# Fitting an antibody to an Evansella transcriptional regulator

The target is a transcriptional regulator from Evansella, or possibly one domain of it. Its site combines hydrophobic strands with neighboring helices and loops.

Target sequence: MEKFFQKAQFSGQPIMIMYLSQKGMVTKRLVSVEHINGDSILGFCHLRKAKRRFLLDNILAALPPTSIEIKEYMNVVTKSI

The binder is an antibody Fv, starting from: VH: QVQLVQSGAEVKKPGSSVKVSCKASGGNFRRSEISWVRQAPGQGLEWMGWIIVYKSLTNYAQKFQGRVIITADESSNTAYMELNSLKSEDTAVYYCAKPQGGGYFFVGGSPTNAFDIWGQGTMVTVSS VL: DIVLTQTPLSLPVSLGDQASISCRSSQSLDESSGYTFLHWYLQKPGQSPKLLIYKVSNRFSGVPDRFSGSGSGTDFTLKISRVEAEDLGVYFCSQGEILGSTTFGAGTKLELK

This is the structural model for those sequences.
């Protein structure tokens, strides 16, 4: 698990996580990993446009994002085209 | 390398309950997703639900919601499926199955959730 | 809920024939996740199902190259280029997202004429 996040941090590529919230809901989050410690990661959450701490124990899945998911979550809005 | 071994066949009366076990060997049981799939005689496969072991998080097919309880015991590496209020239509072989690799952390590969590990099946017969 | 419709339900063949099995979904499988989690299994008599093809076209380890999968959107096909006796049994397609529900087709029985 930790090695997966270390590779994401080193490469700078975002990852898609399925995260169990404190309310018991599973949500998808596109995350750029910035720091890893023993029980959590600190990353930029592209959905919230903010840094957030994600508990490793609550990350149920982590996947490479698709190009569609990157566009959707990173919200690169170009309305003119 | 990963194996799923299920409990033996059972004969039950209508209105009773059955609890089938699925013991995992190899792999990371704690981080596993375990699904239950049944097959009535001469019929197709029907997914019943899954559990994420270490969170005891379950997802049930709507057809079985309220009748099925899926649990797991990390100390024995065993998942369980309990089906309540049995009817003759519940006569089936019950399988446990899982995607290979434990959790969904993909390093050097592409994502998949295909069931590549299946238990041997448990026949449950519901009759008077 | 997504329904998978397999055709034919029974496919009689002679050994050495080409066989083709269809799986049609009630909704496109391409739009949900950016991945197409459409899989094929073979169940031989008295056995548990075994994975053949995952994510449309990827052969599982140990599956002979006479098996191939194709398709997109709502229409998917499993082909066997030259049927052998060990290929007889019931073929199922399945679909489901990561951490989602799974559904199966009703099955296609590949049997000798």
């Amino acid at each position: 698990m930790e090695k997966f996040f270390q590779k994401a941090q080193f490469s700078g590529q975002p990852i898609m996580i399925m995260y169990l919230s404190q309310k018991g809901m599973v949500t998808k989050r596109l995350v750029s990993v910035e720091h890893i410690n023993g029980d959590s990661i600190l990353g930029f959450c592209h959905l919230r446009k903010a840094k957030r701490r994600f508990l490793l124990d609550n990350i149920l899945a982590a996947l490479p994002p698709t190009s569609i998911e990157i566009k959707e979550y990173m919200n690169v809005v170009t309305k003119s085209i | 390398q990963v194996q799923l071994v299920q409990s033996g066949a059972e004969v039950k009366k209508p209105g009773s309950s059955v609890k089938v076990s699925c013991k995992a060997s190899g792999g990371n049981f704690r981080r596993s997703e375990i699904s239950w799939v049944r097959q009535a005689p001469g019929q197709g496969l029907e997914w019943m639900g899954w559990i994420i072991v270490y969170k005891s998080l379950t997802n049930y097919a709507q057809k079985f919601q309220g009748r099925v309880i899926i649990t797991a015991d990390e100390s024995s590496n065993t998942a369980y499926m309990e089906l309540n209020s049995l009817k003759s239509e519940d006569t089936a072989v019950y399988y446990c199955a899982k995607p290979q690799g434990g959790g969904y952390f993909f390093v050097g590969g592409s994502p998949t959730n295909a069931f590549d590990i299946w238990g041997q099946g448990t026949m449950v017969t519901v009759s008077s | 809920d997504i329904v998978l419709t397999q055709t034919p339900l029974s496919l009689p063949v002679s050994l050495g024939d080409q066989a083709s099995i269809s799986c049609r979904s009630s909704q496109s499988l391409d739009e949900s996740s950016g991945y197409t989690f459409l899989h094929w299994y073979l169940q031989k008599p008295g056995q548990s199902p075994k994975l053949l093809i995952y994510k449309v076209s990827n052969r599982f380890s140990g599956v002979p190259d006479r098996f191939s999968g194709s398709g997109s959107g709502t229409d998917f096909t499993l082909k066997i280029s030259r049927v052998e006796a060990e290929d007889l049994g019931v073929y199922f397609c399945s679909q489901g997202e990561i951490l989602g529900s799974t559904t199966f087709g009703a099955g296609t029985k590949l049997e000798l004429k």

All structures here are modelled, so read every effect on binding as a prediction, not a measurement. Numbering is sequential along each chain. Binder residues are marked heavy or light; unmarked ones belong to the target. Each variant is built on and compared with the reference, the best design so far.

## The CDR3 loops and the edge of the site

Problem: Light Ile98 rests against Met18. Is light I98T predicted to bind at least as well as the reference?

Solution: No, it falls far short, and no reliable bound structure emerges. Threonine probably brings an unwelcome hydroxyl into hydrophobic surroundings.

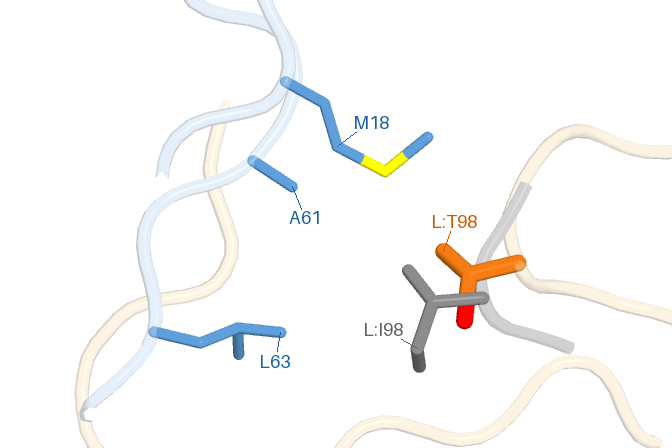
Light I98T near Met18, Ala61 and Leu63, with the old side chain gray, the new one orange and target residues blue. The close-ups each come from a single predicted structure, whose polar contacts are dashed; some don't hold up in repeat predictions, and the text doesn't count them.

Problem: Heavy Phe105 lies against Met1, Phe5, Ile59, Ala61 and Ala62. Tighter or looser binding after heavy F105L?

Solution: Neither, really, in the prediction. Leucine only grazes Leu60 and Ala61, so the ring seems less important than its contacts suggest.

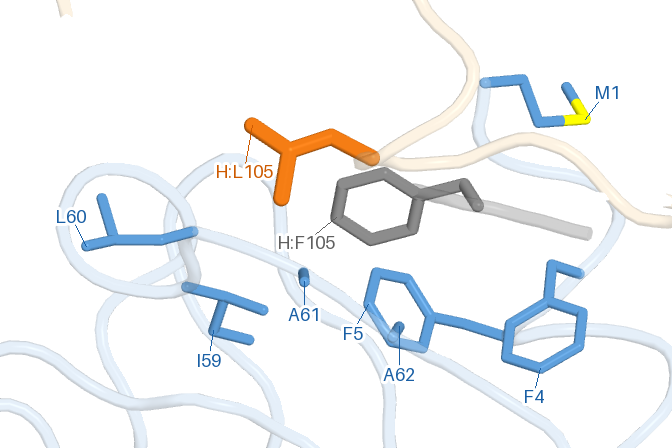
Heavy F105L near Met1, Phe5, Ile59, Ala61 and Ala62.

Problem: Heavy Phe106 leans on Leu63. Gain, loss or no change from heavy F106L?

Solution: No predicted change. Leucine just brushes Phe4 and Ala62, so this ring also looks replaceable.

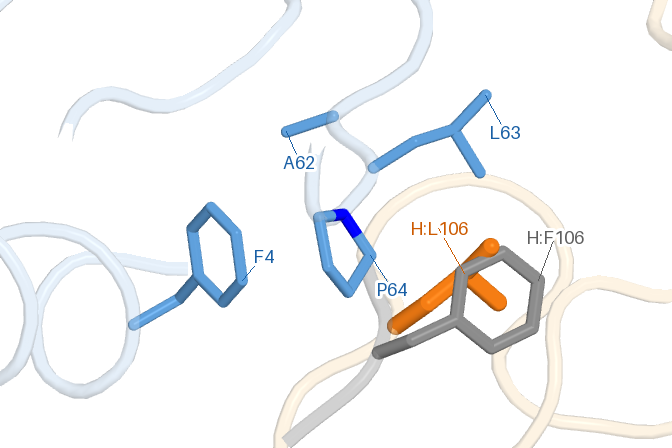
Heavy F106L near Phe4, Ala62 and Leu63.

Problem: Light Gly34 skims Thr66. Does light G34P keep up with the reference?

Solution: Yes, it is predicted to match it. Proline meets Pro64 and light Tyr35 reaches Leu63, while heavy Lys55 cedes its Asn58 hydrogen bond to heavy Tyr54. Gains and losses may cancel.

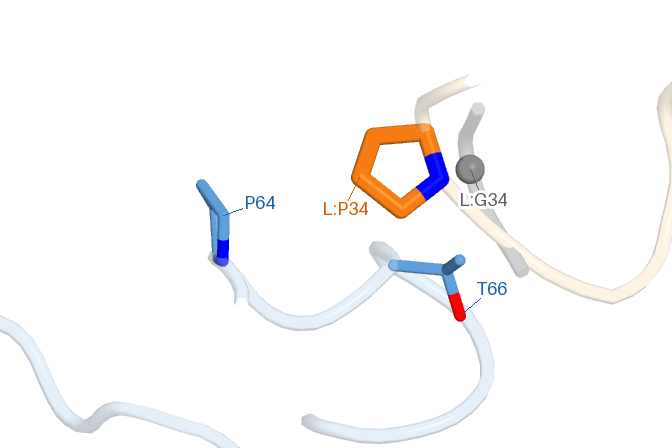
Light G34P near Pro64 and Thr66, with the old binder laid onto the new pose.

Problem: Heavy Gly109 scarcely reaches Pro64. Does heavy G109S tighten or loosen binding?

Solution: Neither, by the model. Serine grazes Phe4 and Pro64, and heavy Phe105 and Phe106 shed some packing at no apparent cost.

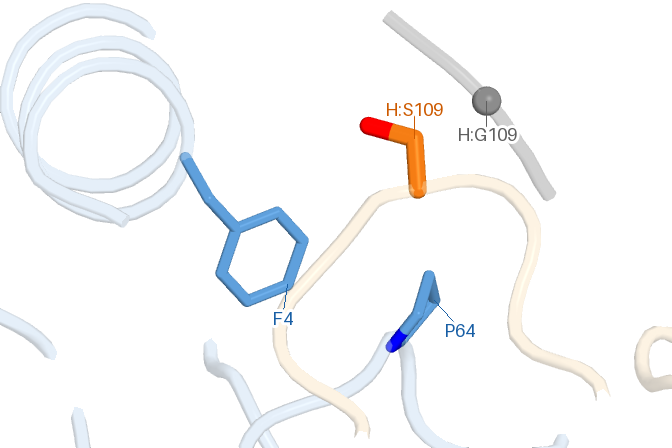
Heavy G109S near Phe4 and Pro64, with the old binder laid onto the new pose.

## The hydrophobic face

Problem: Heavy Tyr104 covers Ala61 and forms a backbone hydrogen bond with Ala62. Light Tyr35 touches Thr66, light Ile98 and Leu99 touch Met18, and light Leu99 also meets Leu60. Gain, loss or no change from heavy Y104A with light Y35F/I98L/L99A?

Solution: A large predicted loss, with no dependable pose. The two alanines remove hydrophobic bulk, a plausible cause, but no single substitution can be blamed.

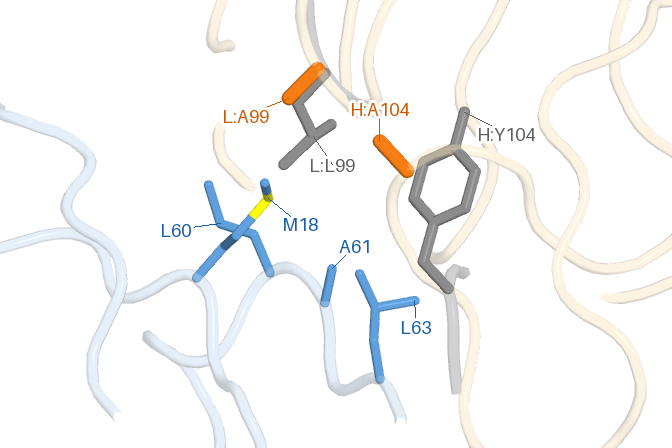
Light L99A and heavy Y104A near Met18, Leu60, Ala61 and Leu63, with the variant laid onto the earlier pose.

Problem: Heavy Y104G changes only that tyrosine over Ala61 and Ala62. Does it meet the reference's standard?

Solution: No, predicted binding falls short and the pose is uncertain. Glycine removes the ring and may make the loop too flexible to hold its backbone bond.

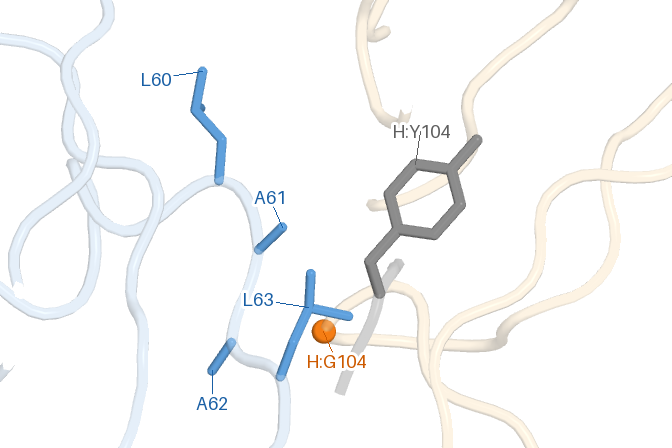
Heavy Y104G near Ala61 and Ala62, with the variant laid onto the earlier pose.

Problem: Heavy Leu57 grazes Val26 and Leu60, heavy Phe105 spans the patch around Phe5 and Ala61, heavy Pro111 touches Leu63, and light Tyr35 touches Thr66. Tighter or looser after heavy L57R/F105M/P111M with light Y35V?

Solution: Looser, the model predicts, without settling on a pose. Arginine may suit its nonpolar neighbors poorly, but the causes cannot be separated.

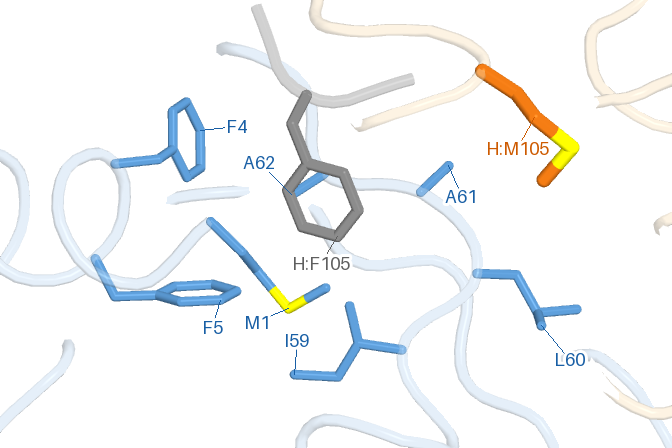
Heavy F105M near Met1, Phe5, Ile59 and Ala61, with the variant laid onto the earlier pose.

## CDR-H2 and the Asp57 helix

Problem: Heavy Tyr54 lies against Asp57 and hydrogen-bonds to its backbone. Gain, loss or no change from heavy Y54R?

Solution: A predicted gain, and Y54R enters the reference. Arginine keeps both contacts and adds a hydrogen bond to the Ile59 backbone, while heavy Ile52 meets Leu60. Its long reach and multiple donors probably suit these backbone carbonyls, outweighing packing lost at Asn58 and Met18.

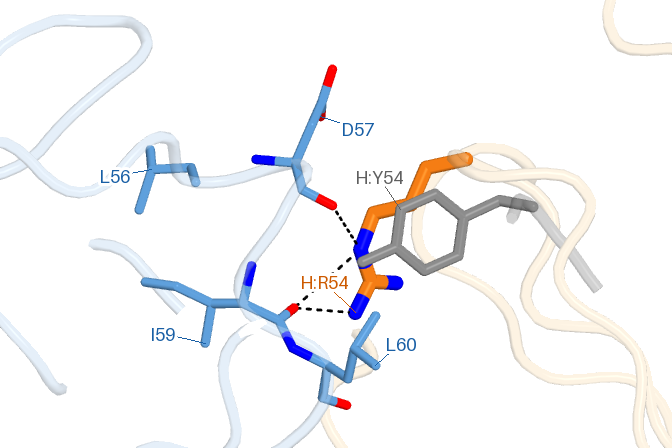
Heavy Y54R near Leu56, Asp57, Ile59 and Leu60.

Problem: Heavy Lys55 lies along Leu20 and Asp57 and hydrogen-bonds to Asn58. Does heavy K55F clear the bar set by the new reference?

Solution: No, it is predicted to fall far short, with no trustworthy pose. A rigid, uncharged ring likely cannot replace a flexible, positive side chain beside Asp57.

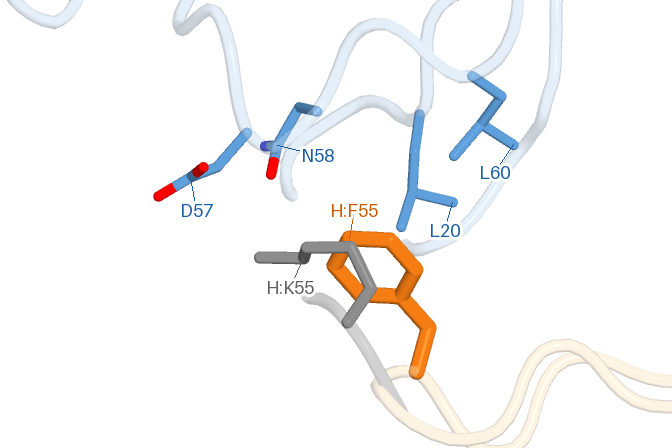
Heavy K55F near Leu20, Asp57 and Asn58.

## The rim and the light-chain loops

Problem: Heavy Gly109 now has no lasting target contact. Tighter or looser after heavy G109D?

Solution: Neither, really, as modelled. Aspartate forms a salt bridge with Lys7, but exposed charge pairs often gain little over contact with water.

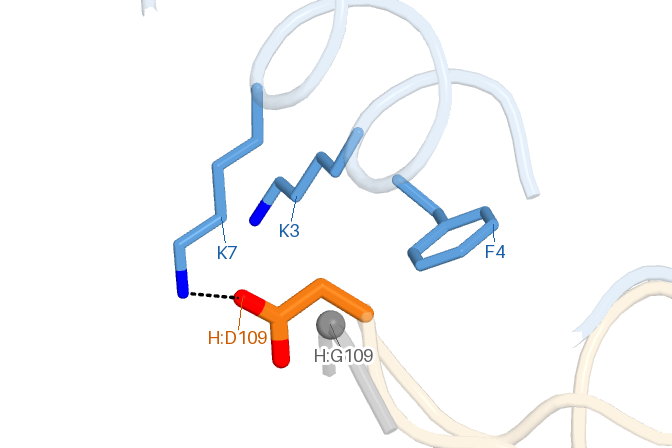
Heavy G109D near Lys3, Phe4 and Lys7, with the old binder laid onto the new pose.

Problem: Light Ile98 now only brushes Met18, Ala61 and Leu63. Gain, loss or no change from light I98V?

Solution: No predicted change. Valine sits against Leu63, and heavy Val107 regains Phe4. Valine is shaped like threonine, which suggests polarity caused the earlier loss, although the references differ.

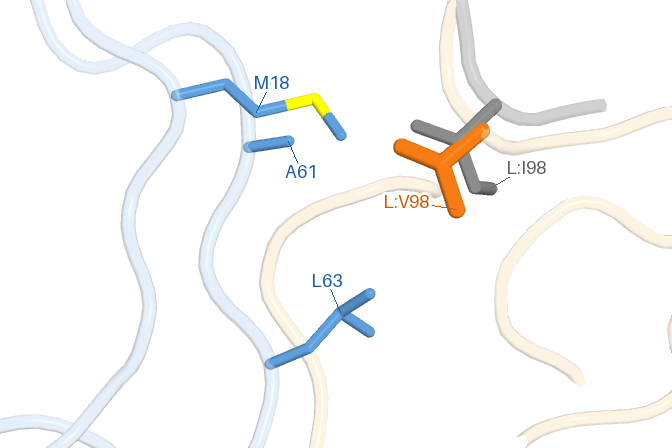
Light I98V near Met18, Ala61 and Leu63.

Problem: Light Ser33 skims Thr66, while heavy Gly109, heavy Pro111 and light Gly96 make no consistent contact. Is heavy G109L/P111D with light S33N/G96H at least the reference's equal?

Solution: Yes, it matches it in the prediction. Asparagine grazes Leu63, Pro64 and Thr66, and the other three remain disengaged, which may explain the tolerance. Light Ile98 gains packing as heavy Ile52 loses it.

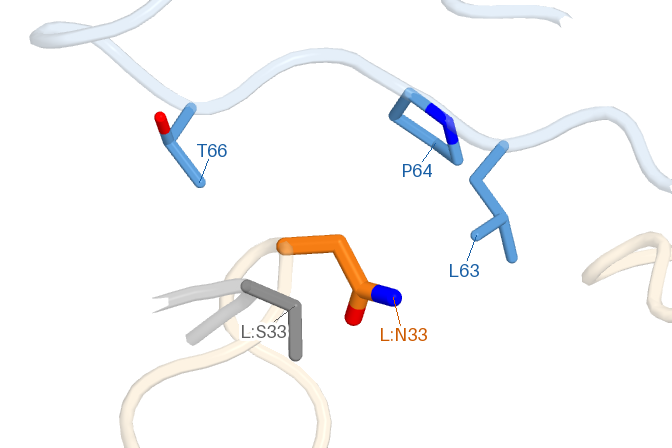
Light S33N near Leu63, Pro64 and Thr66.

Problem: Light Gly34 still just reaches Thr66. Tighter or looser after light G34S?

Solution: Tighter, the model predicts, so G34S is carried forward. Serine nestles against Pro64 and hydrogen-bonds to its backbone, while light Tyr35 gains Leu63 and light Ile98 regains Met18. Proline also touched Pro64 without benefit, so the hydrogen bond probably makes the difference.

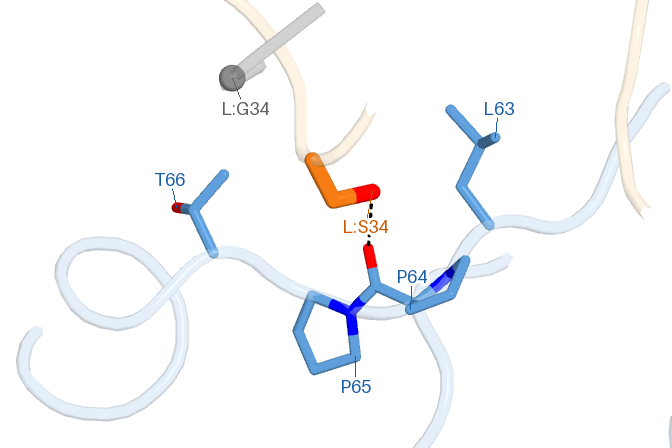
Light G34S near Leu63, Pro64, Pro65 and Thr66.

Problem: Next door, light Ser33 lightly touches Thr66. Gain, loss or no change from light S33Y?

Solution: A predicted loss. Tyrosine reaches Leu63, but light Ser34, Tyr35 and Ile98 lose their packing on Pro64, Leu63 and Met18, respectively. The ring seems to displace its neighbors.

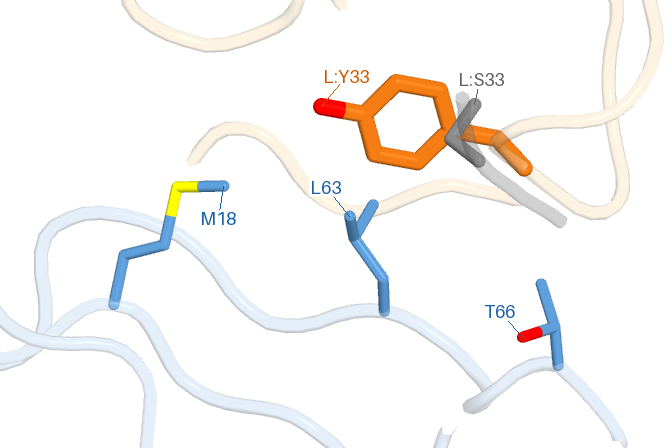
Light S33Y near Met18, Leu63 and Thr66.

## The heavy-chain loops and the helices

Problem: Heavy Phe105 now merely grazes Leu60 and Ala61, heavy Val107 has no stable contact, heavy Pro111 rests on Phe4 and Leu63, and light Ser33 skims Thr66. Does heavy F105G/V107I/P111A with light S33Y reach the reference's level?

Solution: Yes, and it is predicted to surpass it, so all four substitutions are kept. Heavy Gly105 and Ala111 sit clear of the target, while heavy Ile107 covers Phe4, Phe5, Ala61 and Ala62. Heavy Phe106 meets Ala61 and pairs backbones with Ala62, heavy Tyr104 touches Glu2, and light Tyr33 contacts Leu63. CDR-H3 appears to have reseated itself, perhaps accommodating the tyrosine that hurt alone. The credit belongs to the combination.

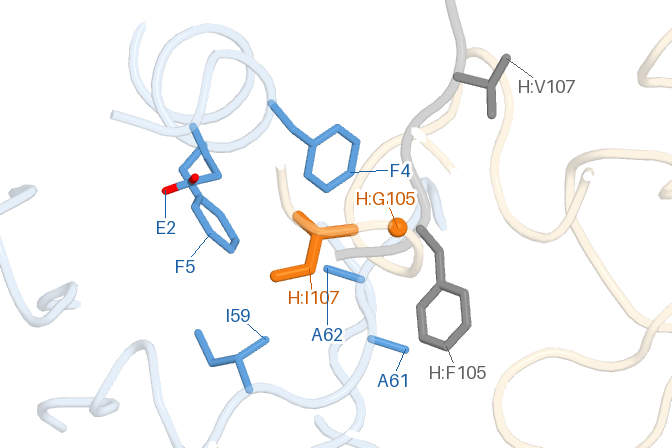
Heavy V107I and F105G near Phe4, Phe5, Ala61 and Ala62, with the old binder laid onto the new pose.

Problem: Heavy Lys55 still touches Leu20 and Asp57 and bonds to Asn58. Tighter or looser after heavy K55Y?

Solution: Much looser, in the prediction. Tyrosine contacts Leu20 and Leu60 and hydrogen-bonds to Asn58 and the Asp57 backbone. However, heavy Arg30 loses its salt bridge to Asp57, heavy Arg54 its bond to Ile59, and heavy Ile52 its hold on Leu60. As with phenylalanine, added bulk and lost charge are the likely trouble.

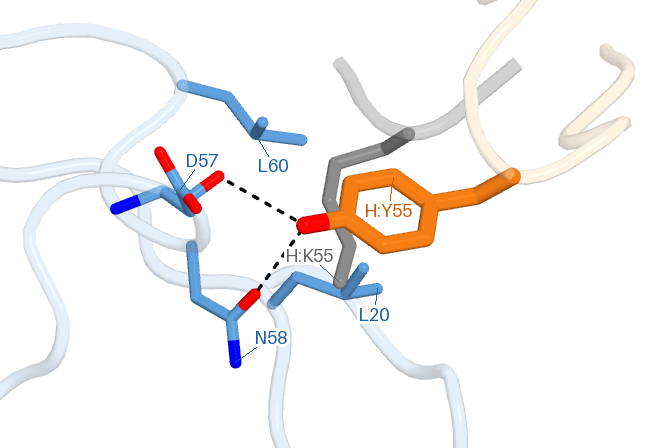
Heavy K55Y near Leu20, Asp57, Asn58 and Leu60.

## What the target wants

The best design carries heavy Y54R/F105G/V107I/P111A and light S33Y/G34S. It is predicted to bind far better than the start, through a confidently modelled interface.

Final sequence: VH: QVQLVQSGAEVKKPGSSVKVSCKASGGNFRRSEISWVRQAPGQGLEWMGWIIVRKSLTNYAQKFQGRVIITADESSNTAYMELNSLKSEDTAVYYCAKPQGGGYGFIGGSATNAFDIWGQGTMVTVSS VL: DIVLTQTPLSLPVSLGDQASISCRSSQSLDESYSYTFLHWYLQKPGQSPKLLIYKVSNRFSGVPDRFSGSGSGTDFTLKISRVEAEDLGVYFCSQGEILGSTTFGAGTKLELK

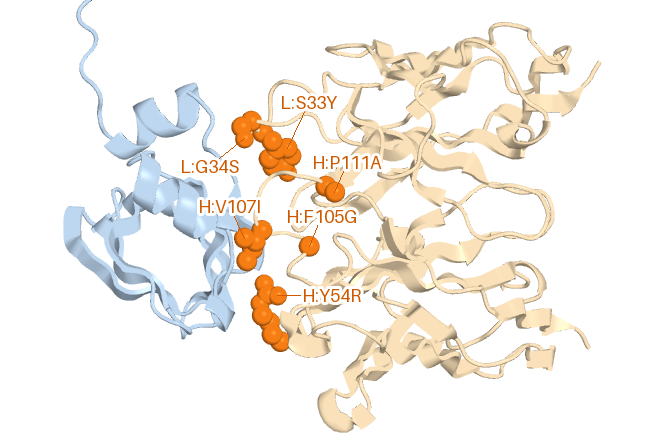
The final complex, with the target pale blue, the binder pale orange and side chains that differ from the start as orange spheres.

Around Asp57, the predictions favor long, positive hydrogen-bond donors. Heavy Arg54 reaches the Asp57 and Ile59 backbones, heavy Lys55 bonds to Asn58, and heavy Arg30 pairs with the aspartate.

On the hydrophobic face, they favor nonpolar side chains: heavy Ile107 over Phe4, Phe5 and Ala61, light Ile98 and Leu99 over Met18, and heavy Ile52 and Leu57 on Leu60. Heavy Phe106 and Gly108 add backbone bonds to Ala62. At the edge, a small donor such as light Ser34 suits the Pro64 backbone.

The predictions argue against aromatic rings at heavy 55, glycine at heavy 104, threonine at light 98, and tyrosine at light 33 without the accompanying CDR-H3 substitutions. They give little reward to peripheral changes, even a new salt bridge from heavy 109.